Mutating a minibinder against a bacterial cupin domain

A phenylalanine on a short strand near the N-terminus was the most distinctive residue of the site on this target, a bacterial cupin domain-containing protein. The binder was a 93-residue miniprotein. Every structure and outcome described here came from computation, and no binding was measured.

Target sequence: MISRYSPEAEFHTSEQCHILELHNSPLDEGCSIARARVEPGVTTQLHALHGTAERYVILTGEGQVSLGGRETLTVGELDVVTIAAGESQCITNIGEQDLVFLCVCTPRFRQENYVNLEP

Starting binder: RTLTYTAEINDPTGDVEVTTEDEDDPVVFEITRTKDDDVYRVFLLKVTTDVPNPQATATADDGGSARMGVVGNEATLQAMLMPGNSARLVIER

Modelled complex:
């Protein structure tokens, strides 16, 4: 099974990032992959995914990630952020270029599991 | 109550058909992939409404997945579909 790269389908979301699904199929319940792109100085919406763990695989740029409301940690290229199911998360692009990372969800991302935690 | 909207889809090769049911509440925008090439492809449907922050949901058939977002008066469906499968953006009036 091939999921085709279609960069023209990227869109800016209320999460404060640009999202492109790379792979998400009901025939592969175990995993989905999206690309996120965050502009310099932007912090993504604080959120959690019910029932789904997530990994950010940093491809380009520098980020400052906050998990579970705890201290922030700096991440760069090929660092991996592991986020437990239900754990709150946001990331800030602290660099001067776009912060680009893969979002790997296990099990696959479902929109109904997204919980906005902003007040 | 009548929803005033514009809808556009990024589909330059005519790979999907868009149907809209807007006579009843809620308004349903459905995209159905018609061309067959044995791969998943991603499509973007943008619906701009005359109300801010419309209440919207998205679903997809068993051969696809859907992600959605609402920013201002624009609701967006990003759907990954195999041929013959559909996704829907549903907006409440």
């Amino acid at each position: 099974m091939i999921s085709r790269y279609s960069p023209e389908a990227e869109f800016h979301t209320s999460e404060q990032c640009h999202i492109l699904e790379l792979h998400n199929s009901p025939l592969d319940e175990g995993c989905s992959i999206a690309r996120a792109r965050v502009e310099p100085g932007v912090t993504t919406q604080l959120h959690a995914l019910h029932g789904t763990a997530e990994r950010y695989v940093i491809l380009t740029g520098e980020g400052q990630v906050s998990l579970g409301g705890r201290e922030t940690l700096t991440v760069g290229e090929l660092d991996v952020v592991t986020i437990a199911a239900g754990e709150s998360q946001c990331i800030t692009n602290i660099g001067e270029q776009d912060l680009v990372f893969l979002c790997v969800c296990t099990p696959r991302f479902r929109q109904e599991n997204y919980v906005n935690l902003e007040p | 109550r009548t929803l005033t909207y514009t809808a556009e889809i990024n589909d330059p090769t005519g790979d999907v058909e868009v149907t809209t049911e807007d006579e009843d509440d809620p308004v349903v925008f459905e995209i159905t992939r018609t061309k067959d090439d044995d791969v998943y492809r991603v499509f973007l449907l943008k619906v701009t409404t005359d109300v801010p922050n419309p209440q919207a949901t998205a679903t997809a058939d068993d051969g696809g997945s859907a992600r959605m977002g609402v920013v201002g008066n624009e609701a967006t469906l990003q759907a990954m579909l195999m041929p013959g499968n559909s996704a829907r953006l549903v907006i409440e009036r």

That phenylalanine, target F11, lay against binder L44, R67, T76 and Q78 in the starting model. Binder R67 also formed a salt bridge with target E21, Q78 hydrogen-bonded to the backbone of target A9, I19 and E21, and a binder loop carrying Y40 ran alongside the target's N-terminus. Each variant was built on and compared with the template, meaning the best design up to that point. All mutations were in the binder.

1. V42P was predicted to be advantageous, and the variant became the template. The valine, on a binder strand, had touched target A9, and the proline reached both A9 and S6. Proline restricts the backbone and offers a compact ring, which may have suited these small target residues. Nearby, Y40 gained a hydrogen bond to the backbone of target N24 and lost its backbone bond to target I2.

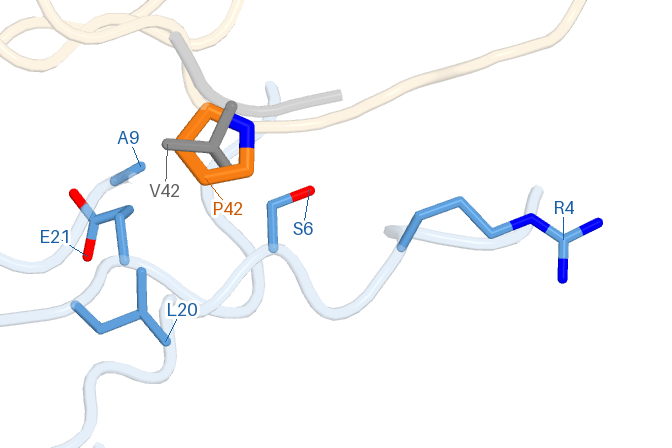
V42P near target S6, A9 and E21, with the old side chain in gray, the new one in orange and target residues in blue. Dashes in these pictures mark polar contacts in a single prediction; a bond that most other predictions lack is treated as absent in the text.

2. R67H underperformed severely in silico and was dropped. The arginine had extended from its strand across target I19, E21 and F109, pairing its charge with E21. With histidine, no reliable placement of the binder emerged. Histidine is shorter and mostly neutral, so it probably could supply neither the reach nor the salt bridge.

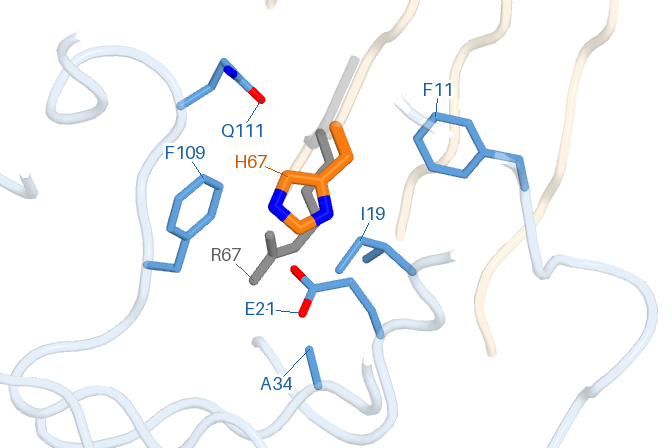
R67H among target F11, I19, E21 and F109.

3. The combination of Y40L, R41W, G63A and G64R was predicted to be very damaging, leaving the template unchanged. Y40 had lain against target M1, S3, N24 and S25, and R41 against target S6. G63 had only grazed target P26, while the backbone of G64 had bonded to target R108. The variant gave no trustworthy complex. Added bulk or the loss of flexible glycines could have been responsible, but the mutations could not be judged separately.

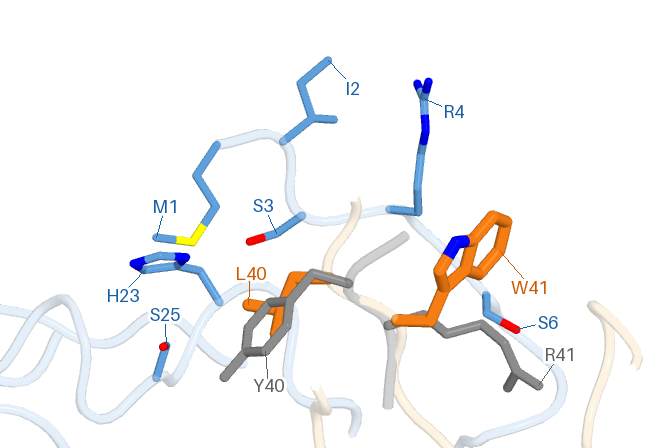
Y40L and R41W beside target M1, S3, R4, S6 and S25.

4. R41L was predicted to be tolerated, with no real gain, so the arginine stayed. At this strand position arginine had touched target S6, and leucine touched both R4 and S6. The positive charge therefore seemed dispensable, and the added contact brought no evident benefit.

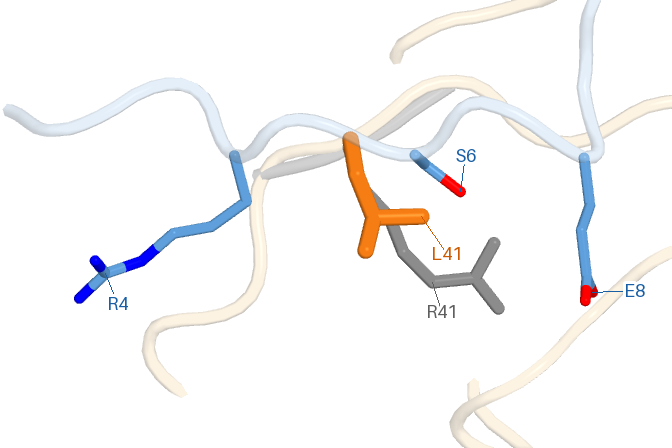
R41L near target R4, S6 and E8.

5. Y40E together with R41G underperformed in silico and was not kept. Where the tyrosine had made broad contact with the target's N-terminus, N24 and S25, the glutamate merely brushed M1, and G41 hardly reached target R4. Binder M80 also lost contact with target L22 and H23. A new backbone bond from V70 to target S14 did not make up the difference. This end of the interface seemed to have loosened, though either mutation could have caused that.

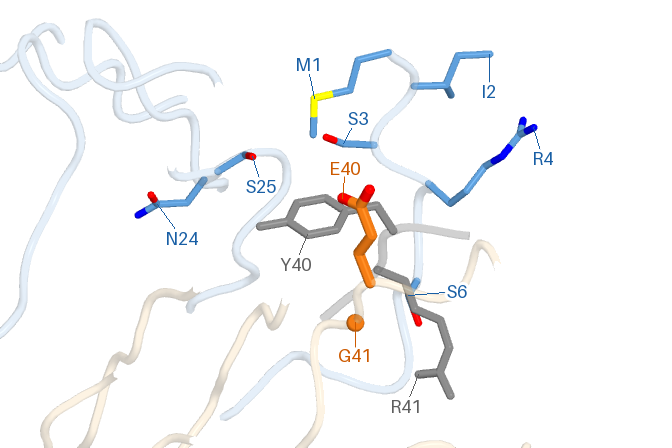
Y40E and R41G by target M1, R4, S6, N24 and S25.

6. Paired, R67L and V71L were predicted to be damaging, and the template stood. L67 lay against target F11, E21 and F109, but it lost I19 and could not form the salt bridge. V71, on the same strand, had touched target T13, whereas L71 found no lasting partner. Backbone bonds to target R108 and Q111 also disappeared, although D38 gained bonds to target M1 and I2. The result fitted a need for charge at position 67, without excluding a cost from V71L.

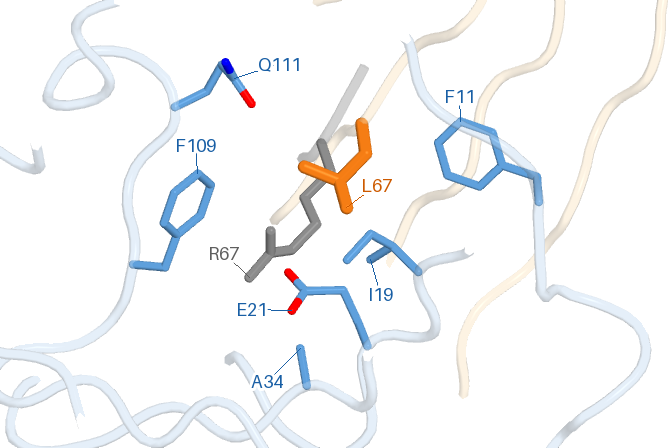
R67L facing target F11, I19, E21 and F109.

7. N10S with Y40L outperformed the template in silico and replaced it. In one binder loop, N10 had scarcely reached target E8, and serine hydrogen-bonded to that residue's backbone. In another, L40 kept the tyrosine's contacts with target M1, S3 and S25, gave up N24, and bonded backbone to backbone with I2 as well as R4. Binder P12 and V39 gained contacts with target E8 and R4, respectively. The smaller side chains may have let both loops settle closer, but neither mutation was tested alone. Evidently Y40L had not been enough by itself to explain the failure of variant 3.

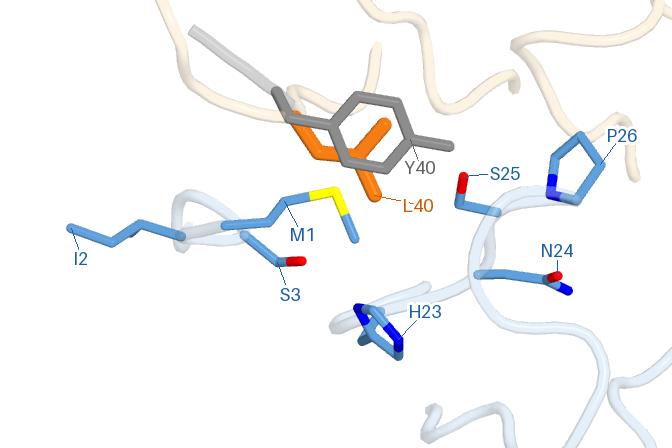
Y40L alongside target M1, I2, S3 and S25.

8. M68Y was predicted to be advantageous and was carried forward. Methionine and tyrosine both rested against target Q111, in a helix, and both hydrogen-bonded to it through the binder's backbone. The only new contacts lay elsewhere, between S10 and target E8 and between V39 and target I2. Tyrosine is well suited to a strand and may have steadied this one, but the contacts did not clearly explain the gain.

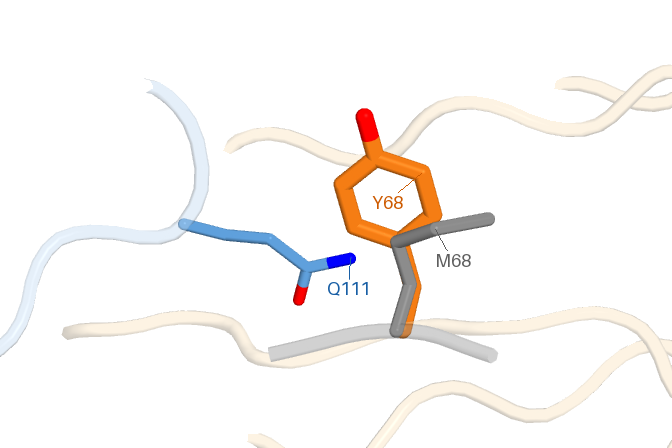
M68Y next to target Q111.

9. R41Y underperformed in silico, so the arginine was retained. Tyrosine kept the contact with target R4 and removed the close approach of two positive charges, which might have been expected to help. However, V39 lost target I2 and L40 lost target S25. Since leucine had been tolerated here on an earlier template, the rigid ring was a likelier problem than the missing charge.

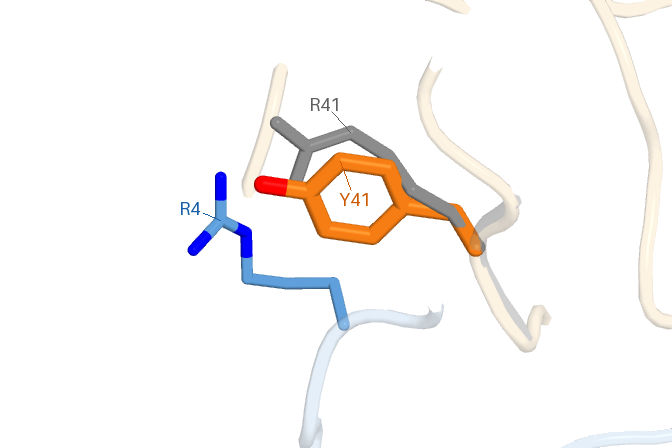
R41Y next to target R4.

10. A large loss was predicted for P12R, D62V, Y68S and Q78K together, and none was adopted. R12 and S68 gave up the contacts their predecessors had made with target E8 and Q111, and V62 lost a marginal one with target P26. K78 still touched target F11 but lacked the glutamine's bonds to the backbone of A9, I19 and E21. An amide can both donate and accept hydrogen bonds, whereas lysine only donates. That made Q78K a plausible culprit, though it was not isolated.

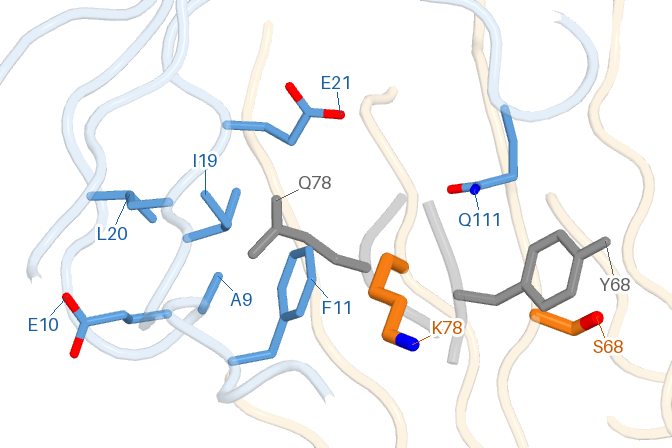
Q78K and Y68S with target A9, F11, I19, E21 and Q111.

11. A66T was predicted to be tolerated but offered no advantage, and it was left out. Alanine and threonine alike only skimmed target Q111, and the one contact lost was between L40 and target S25. This strand position appeared to contribute little to the interface.

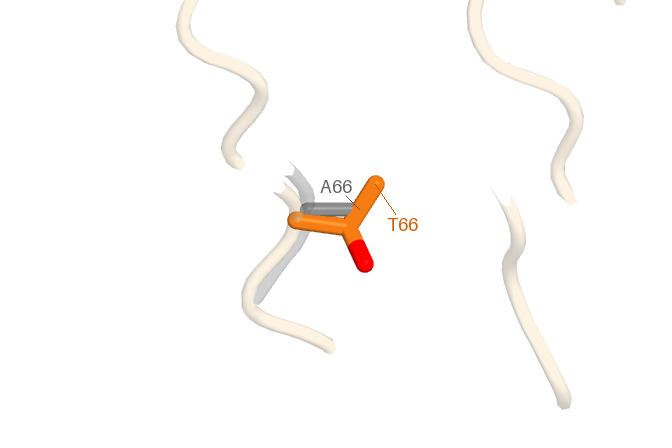
A66T, with no target residue close enough to be drawn.

12. The variant carrying R41N, A66L, R67N and Y68R fell far short of the template in silico and was discarded. The complex could not be modelled with confidence. R41 had touched target R4, A66 had been peripheral, Y68 had met target Q111, and R67 had spanned target F11, I19, E21 and F109. Asparagine is short and uncharged, so R67N may have repeated the problem seen with histidine, and an arginine next door did not rescue it. The other mutations could also have contributed.

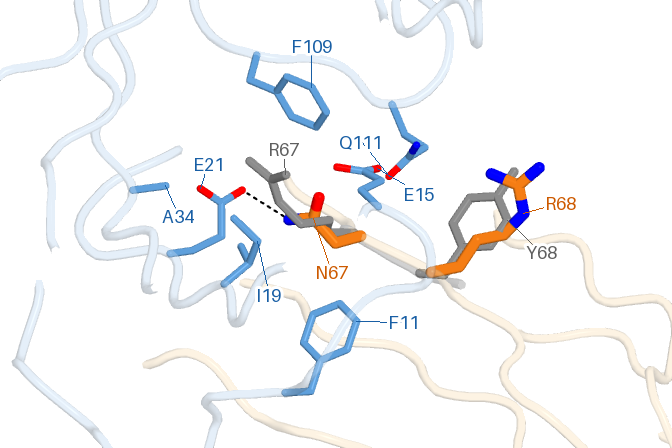
R67N and Y68R around target F11, I19, E21, F109 and Q111.

13. Together, P26R, L44R, T49L and I91V were predicted to be advantageous, and all entered the template. Binder positions 26, 49 and 91, all on strands, had no persistent target contact before or after. R44 kept the leucine's contacts with target A9 and F11 and added hydrogen bonds to the backbone of E8 and E10, while S10 lost its own bond to E8. Arginine's aliphatic stem can cover a nonpolar surface as its tip reaches backbone carbonyls. That was the most direct explanation, although the other mutations may have helped through the binder's fold.

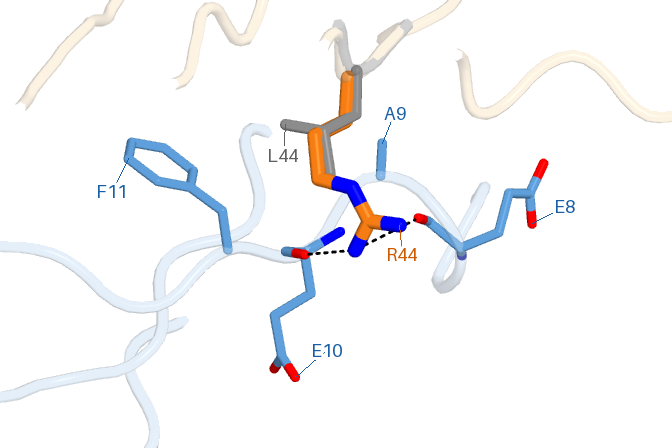
L44R against target E8, A9, E10 and F11.

14. L40G was predicted to be damaging and was rejected. Glycine preserved the backbone bonds to target I2 and R4 but lost the contact with S3. Binder M80 picked up S3 and let go of target E21, L22 and H23. Backbone pairing alone thus seemed insufficient, and the leucine may have both filled space and kept M80 in position.

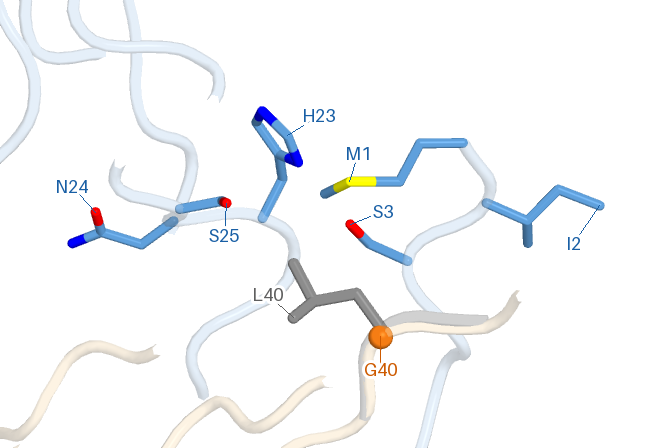
L40G beside target I2, S3, H23 and N24.

15. P42Q underperformed in silico, and the proline remained. Glutamine kept target A9, lost S6, and reached target E21, bonding to its backbone. R67 gained a salt bridge with target E15, but both R44 and R67 lost contact with target F11, and V39 lost target R4. The new polar interactions apparently did not repay the disturbed fit around the phenylalanine.

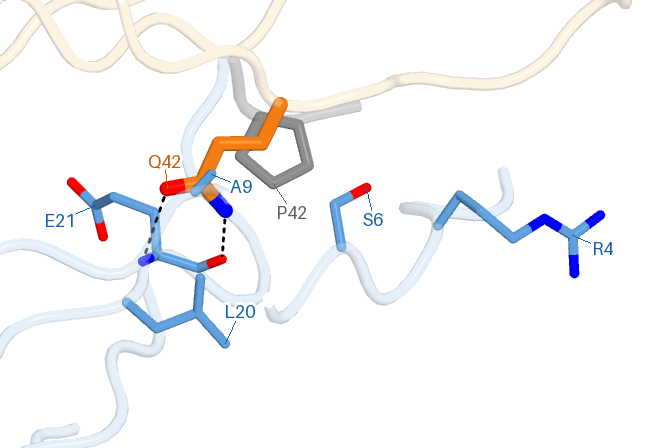
P42Q near target S6, A9, L20 and E21.

16. D38E was predicted to be neutral, and the template kept its aspartate. Both acids, in a binder loop, made only glancing contact with target I2. Lengthening the side chain while keeping its charge created no new interaction.

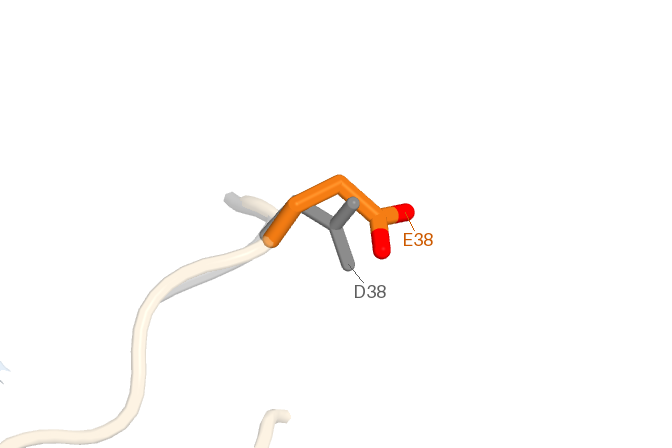
D38E, with no target residue near enough to be shown.

17. P12D, T19S, V39E and M80Q in combination were predicted to be damaging and were not retained. D12 lost the proline's contact with target E8, possibly through charge repulsion, and binder position 19 stayed out of contact. E39 added a salt bridge to target R4. Q80 bonded to the backbone of target L22, H23 and N24, but it covered less of that stretch than methionine had. Exposed polar groups pay a price for shedding water, which may explain why the extra bonds did not suffice. No single mutation could be blamed.

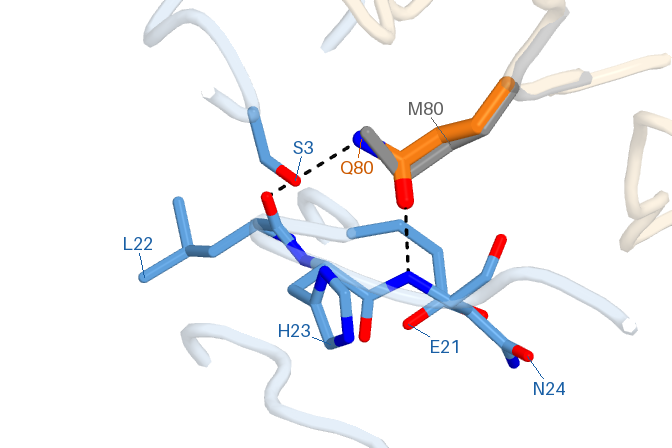
M80Q along target E21, L22, H23 and N24.

18. Combining P42Q, R67L, V71L and Q78W was predicted to be severely damaging, and the template was kept. No dependable complex was obtained. The variant replaced the proline against target S6 and A9, the arginine paired with target E21, the valine on target T13 and S14, and the glutamine bonded to the target's backbone. P42Q had already underperformed alone, as had R67L and V71L as a pair. A bulky tryptophan beside target F11 may have compounded those losses, but its own effect remained unknown.

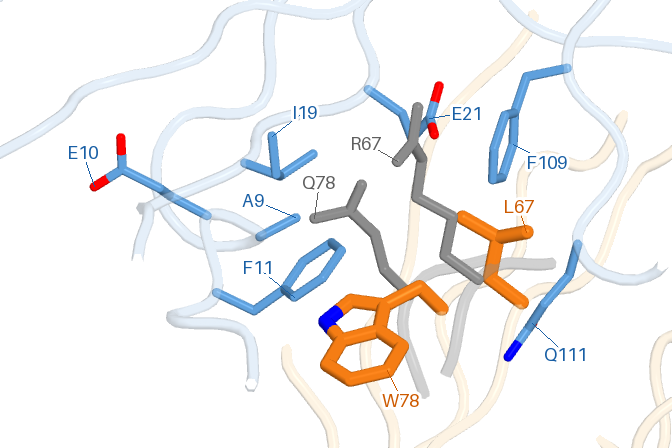
R67L and Q78W around target A9, F11, I19, E21 and F109.

The best design overall was variant 13, which carried N10S, P26R, Y40L, V42P, L44R, T49L, M68Y and I91V. It outperformed the starting binder by a wide margin in silico, and its interface was modelled with confidence.

Final binder: RTLTYTAEISDPTGDVEVTTEDEDDRVVFEITRTKDDDVLRPFRLKVTLDVPNPQATATADDGGSARYGVVGNEATLQAMLMPGNSARLVVER

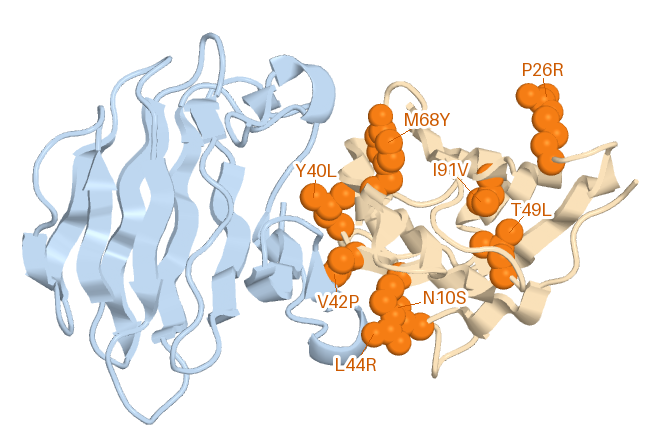
The whole final complex, with the target in pale blue, the binder in pale orange and the side chains that differ from the start as orange spheres.

For this target, the predictions favored a binder that surrounded F11 with side chains combining nonpolar contact and well-placed polar tips. The clearest preference was for arginine at binder position 67, long enough to cross target F11, I19 and F109 and charged to pair with E21. Glutamine at 78 and arginine at 44 covered F11 while bonding to the target's backbone, though neither was tested alone. Around that center, the favored residues were a compact proline at 42 against target S6 and A9, a leucine at 40 with its backbone paired to the target's N-terminus, and a tyrosine at 68 beside target Q111. The best design also retained methionine at 80 along target E21 to N24.

The predictions argued against shorter, uncharged residues at 67, glycine at 40, glutamine at 42 and an aromatic ring at 41, while modest changes at 38 and 66 made little difference. Extra hydrogen bonds or salt bridges did not rescue variants that gave up existing close contacts.